# Substitutions in a minibinder designed against alpha-ribazole phosphatase

The target is alpha-ribazole phosphatase from Bacteroidales.

Target sequence: MKITFVRHTTPMVHPGICYGQTDLTLADSFHTEAEQVGSKLQDLSFDAVYSSPLKRCLALAHFCGFNNPIVDNRLMELNFGVWEMCAWDTITDPQLELWFQDWVNEKPTGGESYVELFRRVSYFLNELISKKYHHVCIFTHAGVMRAARVFFTKQPMSSEFDVKLNYGDTLSFDL

Starting binder sequence: MTEDMTAEELYEEAMRLAKRVYAIAGFTDPDDILDAAQRLLRILIRRGPPGSGEALSREELIAIIRELEELAEALRRQ

A model of the two together, with the target as the first chain:
Amino acid sequence: MKITFVRHTTPMVHPGICYGQTDLTLADSFHTEAEQVGSKLQDLSFDAVYSSPLKRCLALAHFCGFNNPIVDNRLMELNFGVWEMCAWDTITDPQLELWFQDWVNEKPTGGESYVELFRRVSYFLNELISKKYHHVCIFTHAGVMRAARVFFTKQPMSSEFDVKLNYGDTLSFDL
Amino acid sequence: MTEDMTAEELYEEAMRLAKRVYAIAGFTDPDDILDAAQRLLRILIRRGPPGSGEALSREELIAIIRELEELAEALRRQ
């Protein structure tokens, strides 16, 4: 079984703004970025396609020719709670410093911790594996893709990831 | 400023800035900033605080803080 993750394209948001589950619109570069993603996928055949419900993921899946992806809320990015759409350097919440020191276990106020995200992604991946697909494509977010890497490689959730994840990048695992 | 900080204070400030830049870049921004922050954080962790056998010098810590400050500024402009 092969699983291919696709990170969404650049969202329309000002630099330095915190976002996660906020349903951002597409940046002007969407079409150019989506063409590059499409060319990475064009010679591949998938027996299932999943997507985060957020527009930046769905629009990319549709552009790549997947008009009916299976939508799953467990594929959404980290919930940053009340910090979302604030500039990082303007957040005065005391929880922010605690989160910087330990974002694995601490959560944004009204949001979720990375370990909570890892749990929902792990439940999704365990269910997906049981379906015995040959090759699955998943349109999602960087936080989810990092959690998937932790799930398959058994690495700590800490900051020791070596895998680069640019907008429109793909990440594959052979099971 | 850094001129008045002990080696321990410089190390803690460098660790704080590295964790801040890494956390923000890891969830919101392009790979170049994330890579730089990750490399600097790995150096800080590997070399350890003042008093460890391979601790960073005062000059190395000041240079790392300056690089992290530049990365933090780049995050605001991207």
């Amino acid at each position: 079984m092969k699983i291919t993750f696709v990170r969404h394209t650049t969202p329309m948001v000002h630099p330095g703004i915190c976002y996660g589950q906020t349903d951002l619109t597409l940046a002007d570069s969407f079409h150019t970025e989506a063409e590059q993603v499409g060319s990475k996928l064009q010679d591949l055949s998938f027996d299932a396609v999943y997507s985060s419900p957020l527009k930046r993921c769905l629009a990319l899946a549709h552009f790549c020719g997947f008009n009916n992806p299976i939508v799953d809320n467990r594929l959404m990015e980290l919930n940053f709670g009340v910090w979302e759409m604030c500039a990082w350097d303007t957040i005065t919440d005391p929880q922010l410093e605690l989160w910087f020191q330990d974002w694995v276990n601490e959560k944004p106020t009204g949001g979720e911790s990375y370990v909570e995200l890892f749990r929902r992604v792990s439940y999704f991946l365990n269910e997906l594996i049981s379906k015995k697909y040959h090759h699955v494509c998943i349109f999602t977010h960087a936080g989810v893709m990092r959690a998937a890497r932790v799930f398959f490689t058994k690495q700590p959730m800490s900051s020791e990831f070596d895998v680069k994840l640019n907008y429109g990048d793909t990440l594959s695992f052979d099971l | 400023m850094t001129e008045d900080m002990t080696a321990e204070e410089l190390y803690e400030e460098a660790m704080r800035l590295a964790k801040r830049v890494y956390a923000i870049a890891g969830f919101t921004d392009p790979d170049d900033i994330l890579d730089a922050a990750q490399r600097l954080l790995r150096i800080l962790i590997r070399r350890g605080p003042p008093g460890s056998g391979e601790a960073l010098s005062r000059e190395e810590l000041i240079a790392i803080i300056r690089e992290l400050e530049e990365l933090a500024e780049a995050l605001r402009r991207q």

All structures and binding changes described here are computational predictions, not experimental observations.

Step 1. The binder receives p.Phe27Leu/p.Leu34Tyr/p.Gln38Asn/p.Arg42Ala, the first in helix 1 and the rest in helix 2. The starting design cannot be placed reliably on the target, so the old residues have no known partners. The modelled interface deteriorates, and the starting sequence remains the working design. The variant's placement is also uncertain, and no single substitution can be blamed.

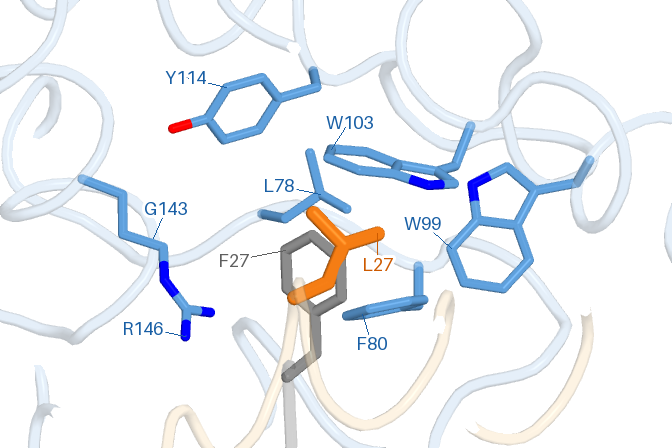
Binder p.Phe27Leu with target Leu78, Phe80, Trp99 and Trp103, showing the old side chain in gray, the new in orange and target residues in blue. Each close-up shows one of several predicted models, with close polar atoms joined by dashes; the description keeps to bonds found in a majority of the models.

Step 2. In binder helix 2, p.Asp31Arg reverses the charge of a residue with no assignable contacts. The modelled interface is essentially unchanged, and the substitution is not kept. The binding position remains unresolved.

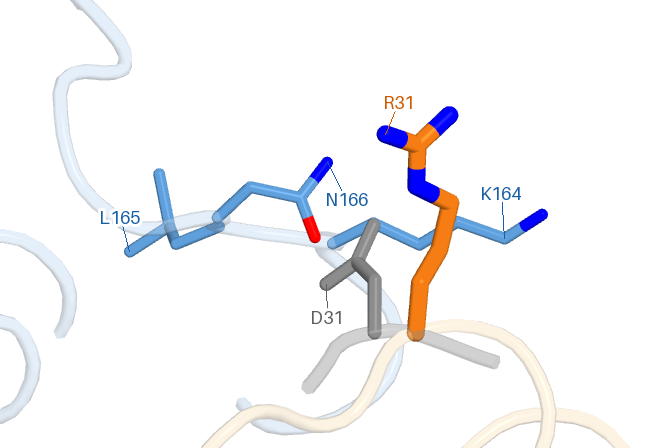
Binder p.Asp31Arg with target Lys164, Leu165 and Asn166.

Step 3. An aromatic ring replaces a positive side chain in binder helix 1 through p.Arg16Tyr, again with the old contacts unknown. The modelled interface deteriorates, so Arg16 stays. The charge may be useful, but no dependable contacts are available to show this.

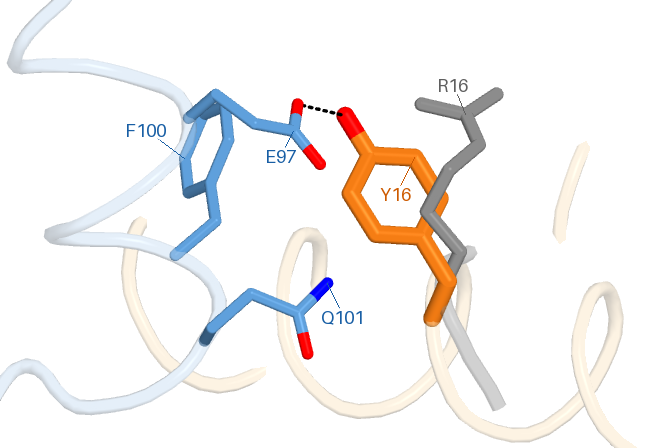
Binder p.Arg16Tyr with target Glu97, Phe100 and Gln101.

Step 4. The substitution p.Phe27Arg puts a charge in place of a helix 1 ring whose partners are undefined. It is discarded because the modelled interface deteriorates. Placement is still unreliable, although the result hints that binder position 27 prefers a nonpolar group.

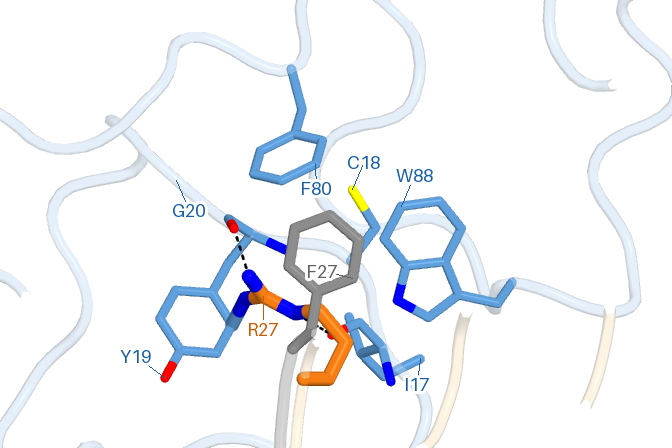
Binder p.Phe27Arg with target Cys18, Tyr19, Phe80 and Trp88, the old binder superposed on the new pose.

Step 5. In the loop before binder helix 2, p.Pro30Ile replaces a proline with no established contacts. The modelled interface improves, and the variant becomes the working design. The binder now has a defined position, yet Ile30 makes no persistent contact with the target. The effect is probably indirect, perhaps because removing the proline ring lets the loop and neighboring helices adjust.

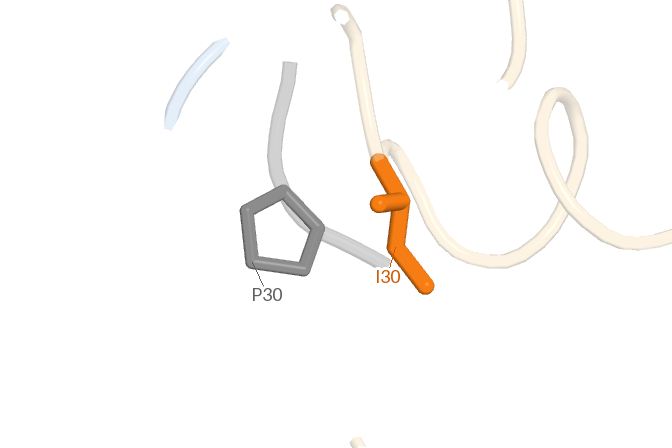
Binder p.Pro30Ile, with no target residue near enough to be drawn.

Step 6. This step combines p.Tyr22Ile/p.Phe27Arg/p.Leu34Tyr/p.Arg76Asn. Binder Tyr22 and Leu34 rest against target Phe161, while binder Phe27 sits among target Leu78, Phe80, Trp99, Trp103 and Phe161. Binder Arg76, in helix 3, forms a salt bridge with target Asp89. The modelled interface deteriorates sharply, and the set is dropped. The variant has no reliable placement. Putting arginine into a hydrophobic pocket is a plausible cause, consistent with step 4, but the other substitutions may contribute.

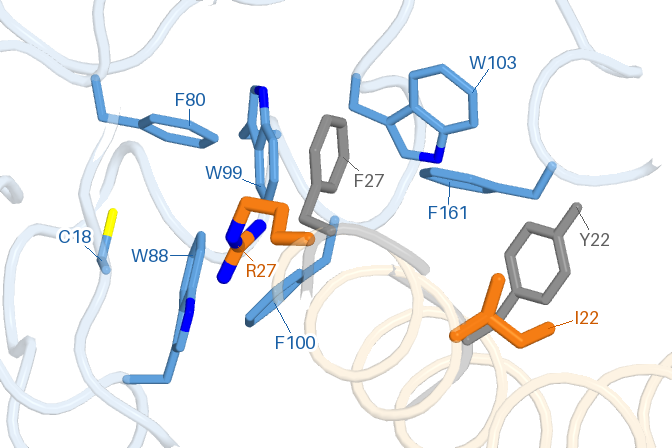
Binder p.Phe27Arg and p.Tyr22Ile with target Phe80, Trp99, Trp103 and Phe161, the variant superposed on the earlier pose.

Step 7. Binder Asp31, which lies against target Lys164, is changed by p.Asp31Tyr. The modelled interface improves, and the working design takes up the substitution. Tyr31 contacts target Lys164 and Leu165 and forms hydrogen bonds with Arg146 and the Leu165 backbone. Tyrosine probably suits the site because it offers both a broad packing surface and a polar tip.

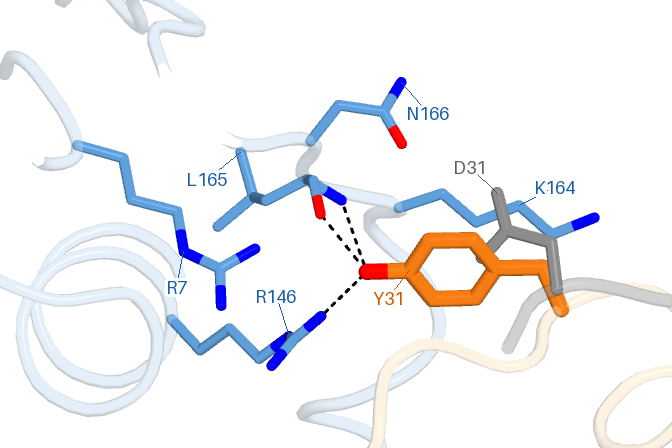
Binder p.Asp31Tyr with target Arg146, Lys164 and Leu165.

Step 8. Next comes p.Phe27Trp/p.Gln38Asn/p.Ser52Ala. Binder Phe27 contacts target Phe80, Trp99, Trp103 and Phe161, binder Gln38 hydrogen-bonds to target Asp162, and the binder's loop residue Ser52 has no lasting partner. The modelled interface holds about level, and the set is not retained. Trp27 additionally reaches target Leu78 and Tyr114, while neither Asn38 nor Ala52 engages the target consistently. Added packing might offset the lost hydrogen bond, or both effects might be small.

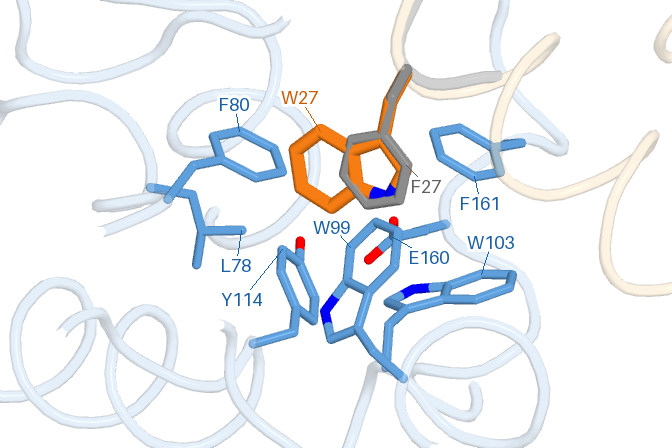
Binder p.Phe27Trp with target Leu78, Phe80, Trp99, Trp103, Tyr114 and Phe161.

Step 9. The substitutions p.Ala7Val/p.Tyr11Arg/p.Tyr22Phe/p.Glu73Ala affect binder helices 1 and 3. Of the old residues, only Tyr22 regularly meets the target, at Trp103 and Phe161. A large deterioration of the modelled interface follows, and the working design stands. The variant cannot be positioned with confidence. The earlier contacts do not explain this well, and changes away from the interface may disturb the binder's own fold.

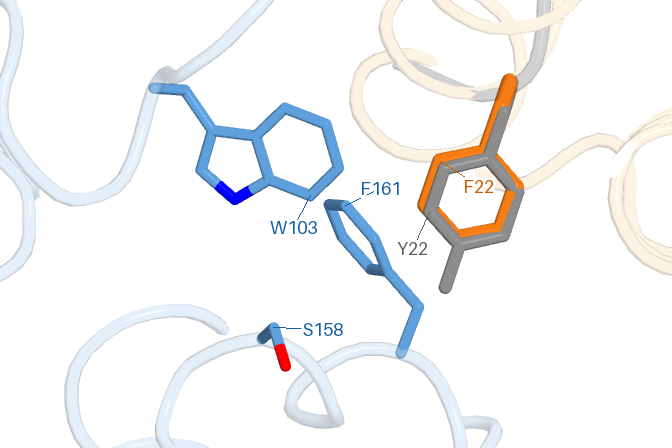
Binder p.Tyr22Phe with target Trp103, Ser158 and Phe161, the variant superposed on the earlier pose.

Step 10. On its own, p.Tyr22Gln replaces the binder ring lying against target Trp103 and Phe161 with an amide. The modelled interface changes little, and Tyr22 is kept. Gln22 still meets Trp103 but loses Phe161, suggesting that an aromatic ring is dispensable here.

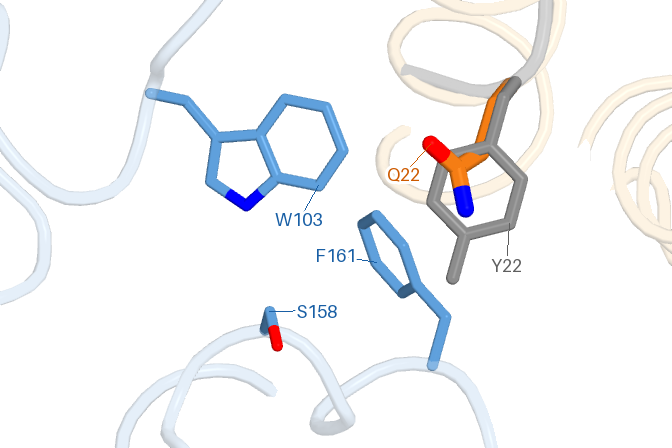
Binder p.Tyr22Gln with target Trp103, Ser158 and Phe161.

Step 11. With p.Phe27Val, a small branched side chain replaces the binder ring held among target Phe80, Trp99, Trp103 and Phe161. The modelled interface deteriorates severely, and Phe27 is retained. The binder loses its defined position. Valine is probably too short to fill the pocket, so hydrophobicity alone appears insufficient.

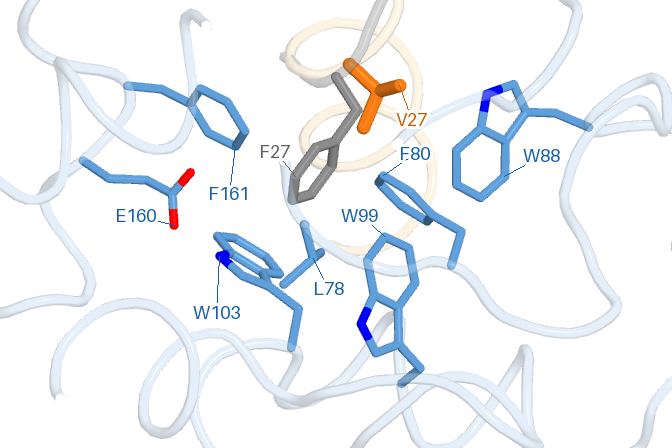
Binder p.Phe27Val with target Phe80, Trp99, Trp103 and Phe161, the variant superposed on the earlier pose.

Step 12. The same binder residue, with the same aromatic partners, undergoes p.Phe27Trp alone. There is no appreciable change in the modelled interface, and the working design stays as it is. Trp27 gains target Leu78 and Tyr114 but loses Trp103. The pocket seems to accept either large aromatic side chain.

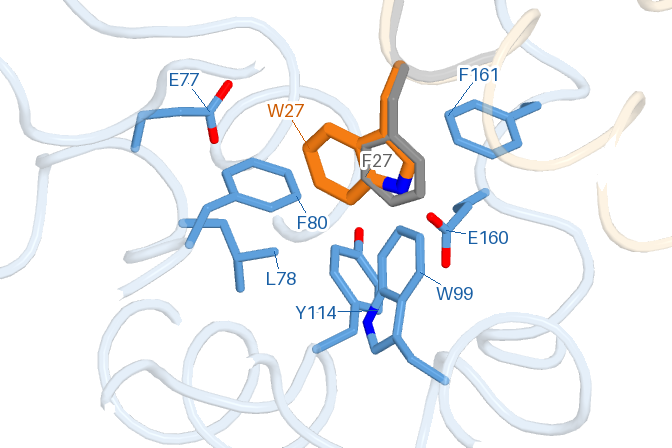
Binder p.Phe27Trp with target Leu78, Phe80, Trp99, Tyr114 and Phe161.

Step 13. In binder helix 2, p.Asp35Met replaces an aspartate that forms a salt bridge with target Lys164. The modelled interface deteriorates markedly, and the substitution is rejected. Met35 finds no stable partner, and binder Tyr31 no longer nestles against target Leu165. The charge pair probably both attracts the target and holds this part of the helix in place.

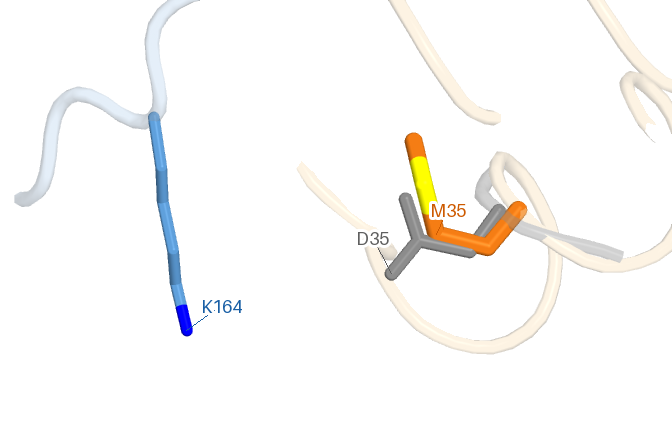
Binder p.Asp35Met with target Lys164.

Step 14. The set p.Lys19Phe/p.Phe27Leu/p.Thr28Trp/p.Asp29Trp spans binder helix 1 and the following loop. Lys19 contacts target Gln101, Phe27 occupies the aromatic pocket, Thr28 grazes target Trp88, and Asp29 forms salt bridges with target Arg7 and Arg146. The modelled interface deteriorates greatly, and nothing is carried forward. No dependable placement survives. Lost charge pairing, a less well filled pocket and crowding by the tryptophans are possible causes that cannot be separated.

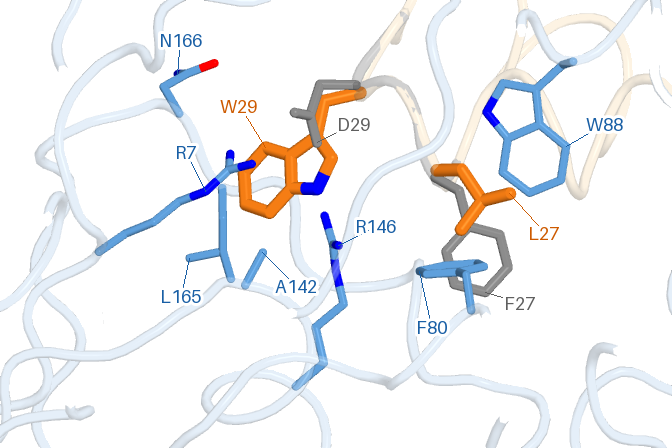
Binder p.Phe27Leu and p.Asp29Trp with target Arg7, Phe80, Trp88 and Arg146, the variant superposed on the earlier pose.

Step 15. The binder receives p.Tyr22Gln/p.Phe27Trp/p.Thr28Ser/p.Ile45Glu. Tyr22 meets target Trp103 and Phe161, Phe27 fills the pocket, Thr28 brushes target Trp88, and Ile45 in helix 2 has no regular partner. The modelled interface improves, making this the working design. Trp27 keeps the pocket contacts and adds target Leu78 and Tyr114. Gln22 only skims target Phe161, Ser28 stays marginally in touch with Trp88, and Glu45 remains unengaged, while binder Ala23 loses target Trp103. Because p.Tyr22Gln and p.Phe27Trp were each neutral alone, the gain may come from their combination or from the other substitutions.

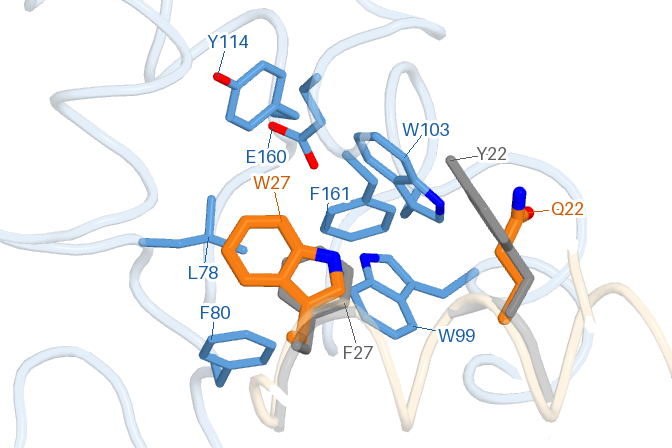
Binder p.Phe27Trp and p.Tyr22Gln with target Leu78, Phe80, Trp99, Trp103, Tyr114 and Phe161.

Step 16. This step introduces p.Arg20Met/p.Gly26Thr/p.Gln38Asn. Binder Arg20 lies against target Phe100, Gly26 lightly touches target Arg146 and Phe161, and Gln38 grazes Phe161. Here the modelled interface improves, and all three substitutions are kept. Met20 retains the Phe100 contact without a charge, Thr26 makes only glancing contacts, and Asn38 hydrogen-bonds to target Asp162 and the Phe161 backbone. Binder Gln22, Ala23 and Trp27 gain packing with target Phe161, Trp99 and Gly143, respectively, while binder Trp27 and Leu34 lose Phe161. The new hydrogen bonds may help, but Asn38 did not form them in step 8, and no substitution is isolated.

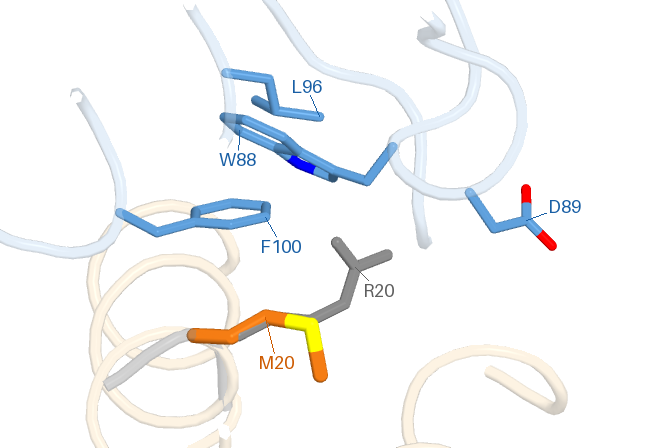
Binder p.Arg20Met with target Trp88, Asp89, Leu96 and Phe100.

The design from step 16 is the best overall, with a confidently modelled interface that is greatly improved over the start. It carries p.Arg20Met/p.Tyr22Gln/p.Gly26Thr/p.Phe27Trp/p.Thr28Ser/p.Pro30Ile/p.Asp31Tyr/p.Gln38Asn/p.Ile45Glu.

Final binder sequence: MTEDMTAEELYEEAMRLAKMVQAIATWSDIYDILDAANRLLRILERRGPPGSGEALSREELIAIIRELEELAEALRRQ

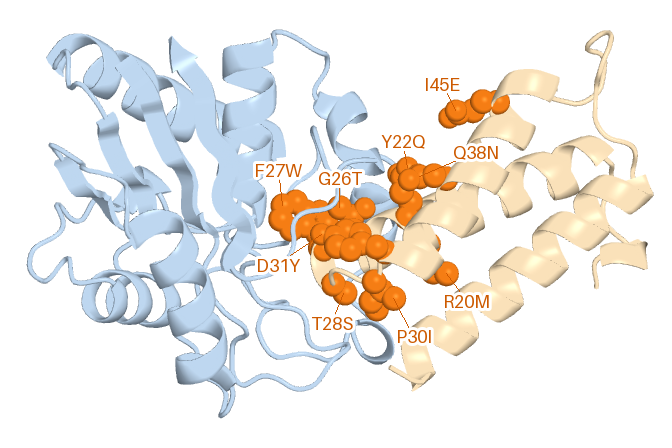
The final complex, with the target in pale blue, the binder in pale orange and side chains that differ from the start as orange spheres.

The predictions favor a large aromatic residue, phenylalanine or tryptophan, at binder position 27, in the pocket formed by target Leu78, Phe80, Trp99, Trp103 and Tyr114. Beside it, nonpolar binder Met20, Ala23 and Ile24 cover target Phe100 and its neighbors Trp88 and Trp99. Single substitutions also support tyrosine at binder position 31, against target Arg146, Lys164 and Leu165, an aspartate at 35 facing target Lys164, and isoleucine rather than proline at 30.

Around this core, the final model pairs binder Arg16 with target Glu97, Asp29 with Arg7, and Arg42 with Asp162. Binder Ser28 and Asn38 supply hydrogen bonds to target Trp88 and Asp162, respectively, though most of these polar contacts were not tested individually. The predictions argue against a small or charged side chain at binder position 27, loss of the acid at 35, and tyrosine in place of Arg16.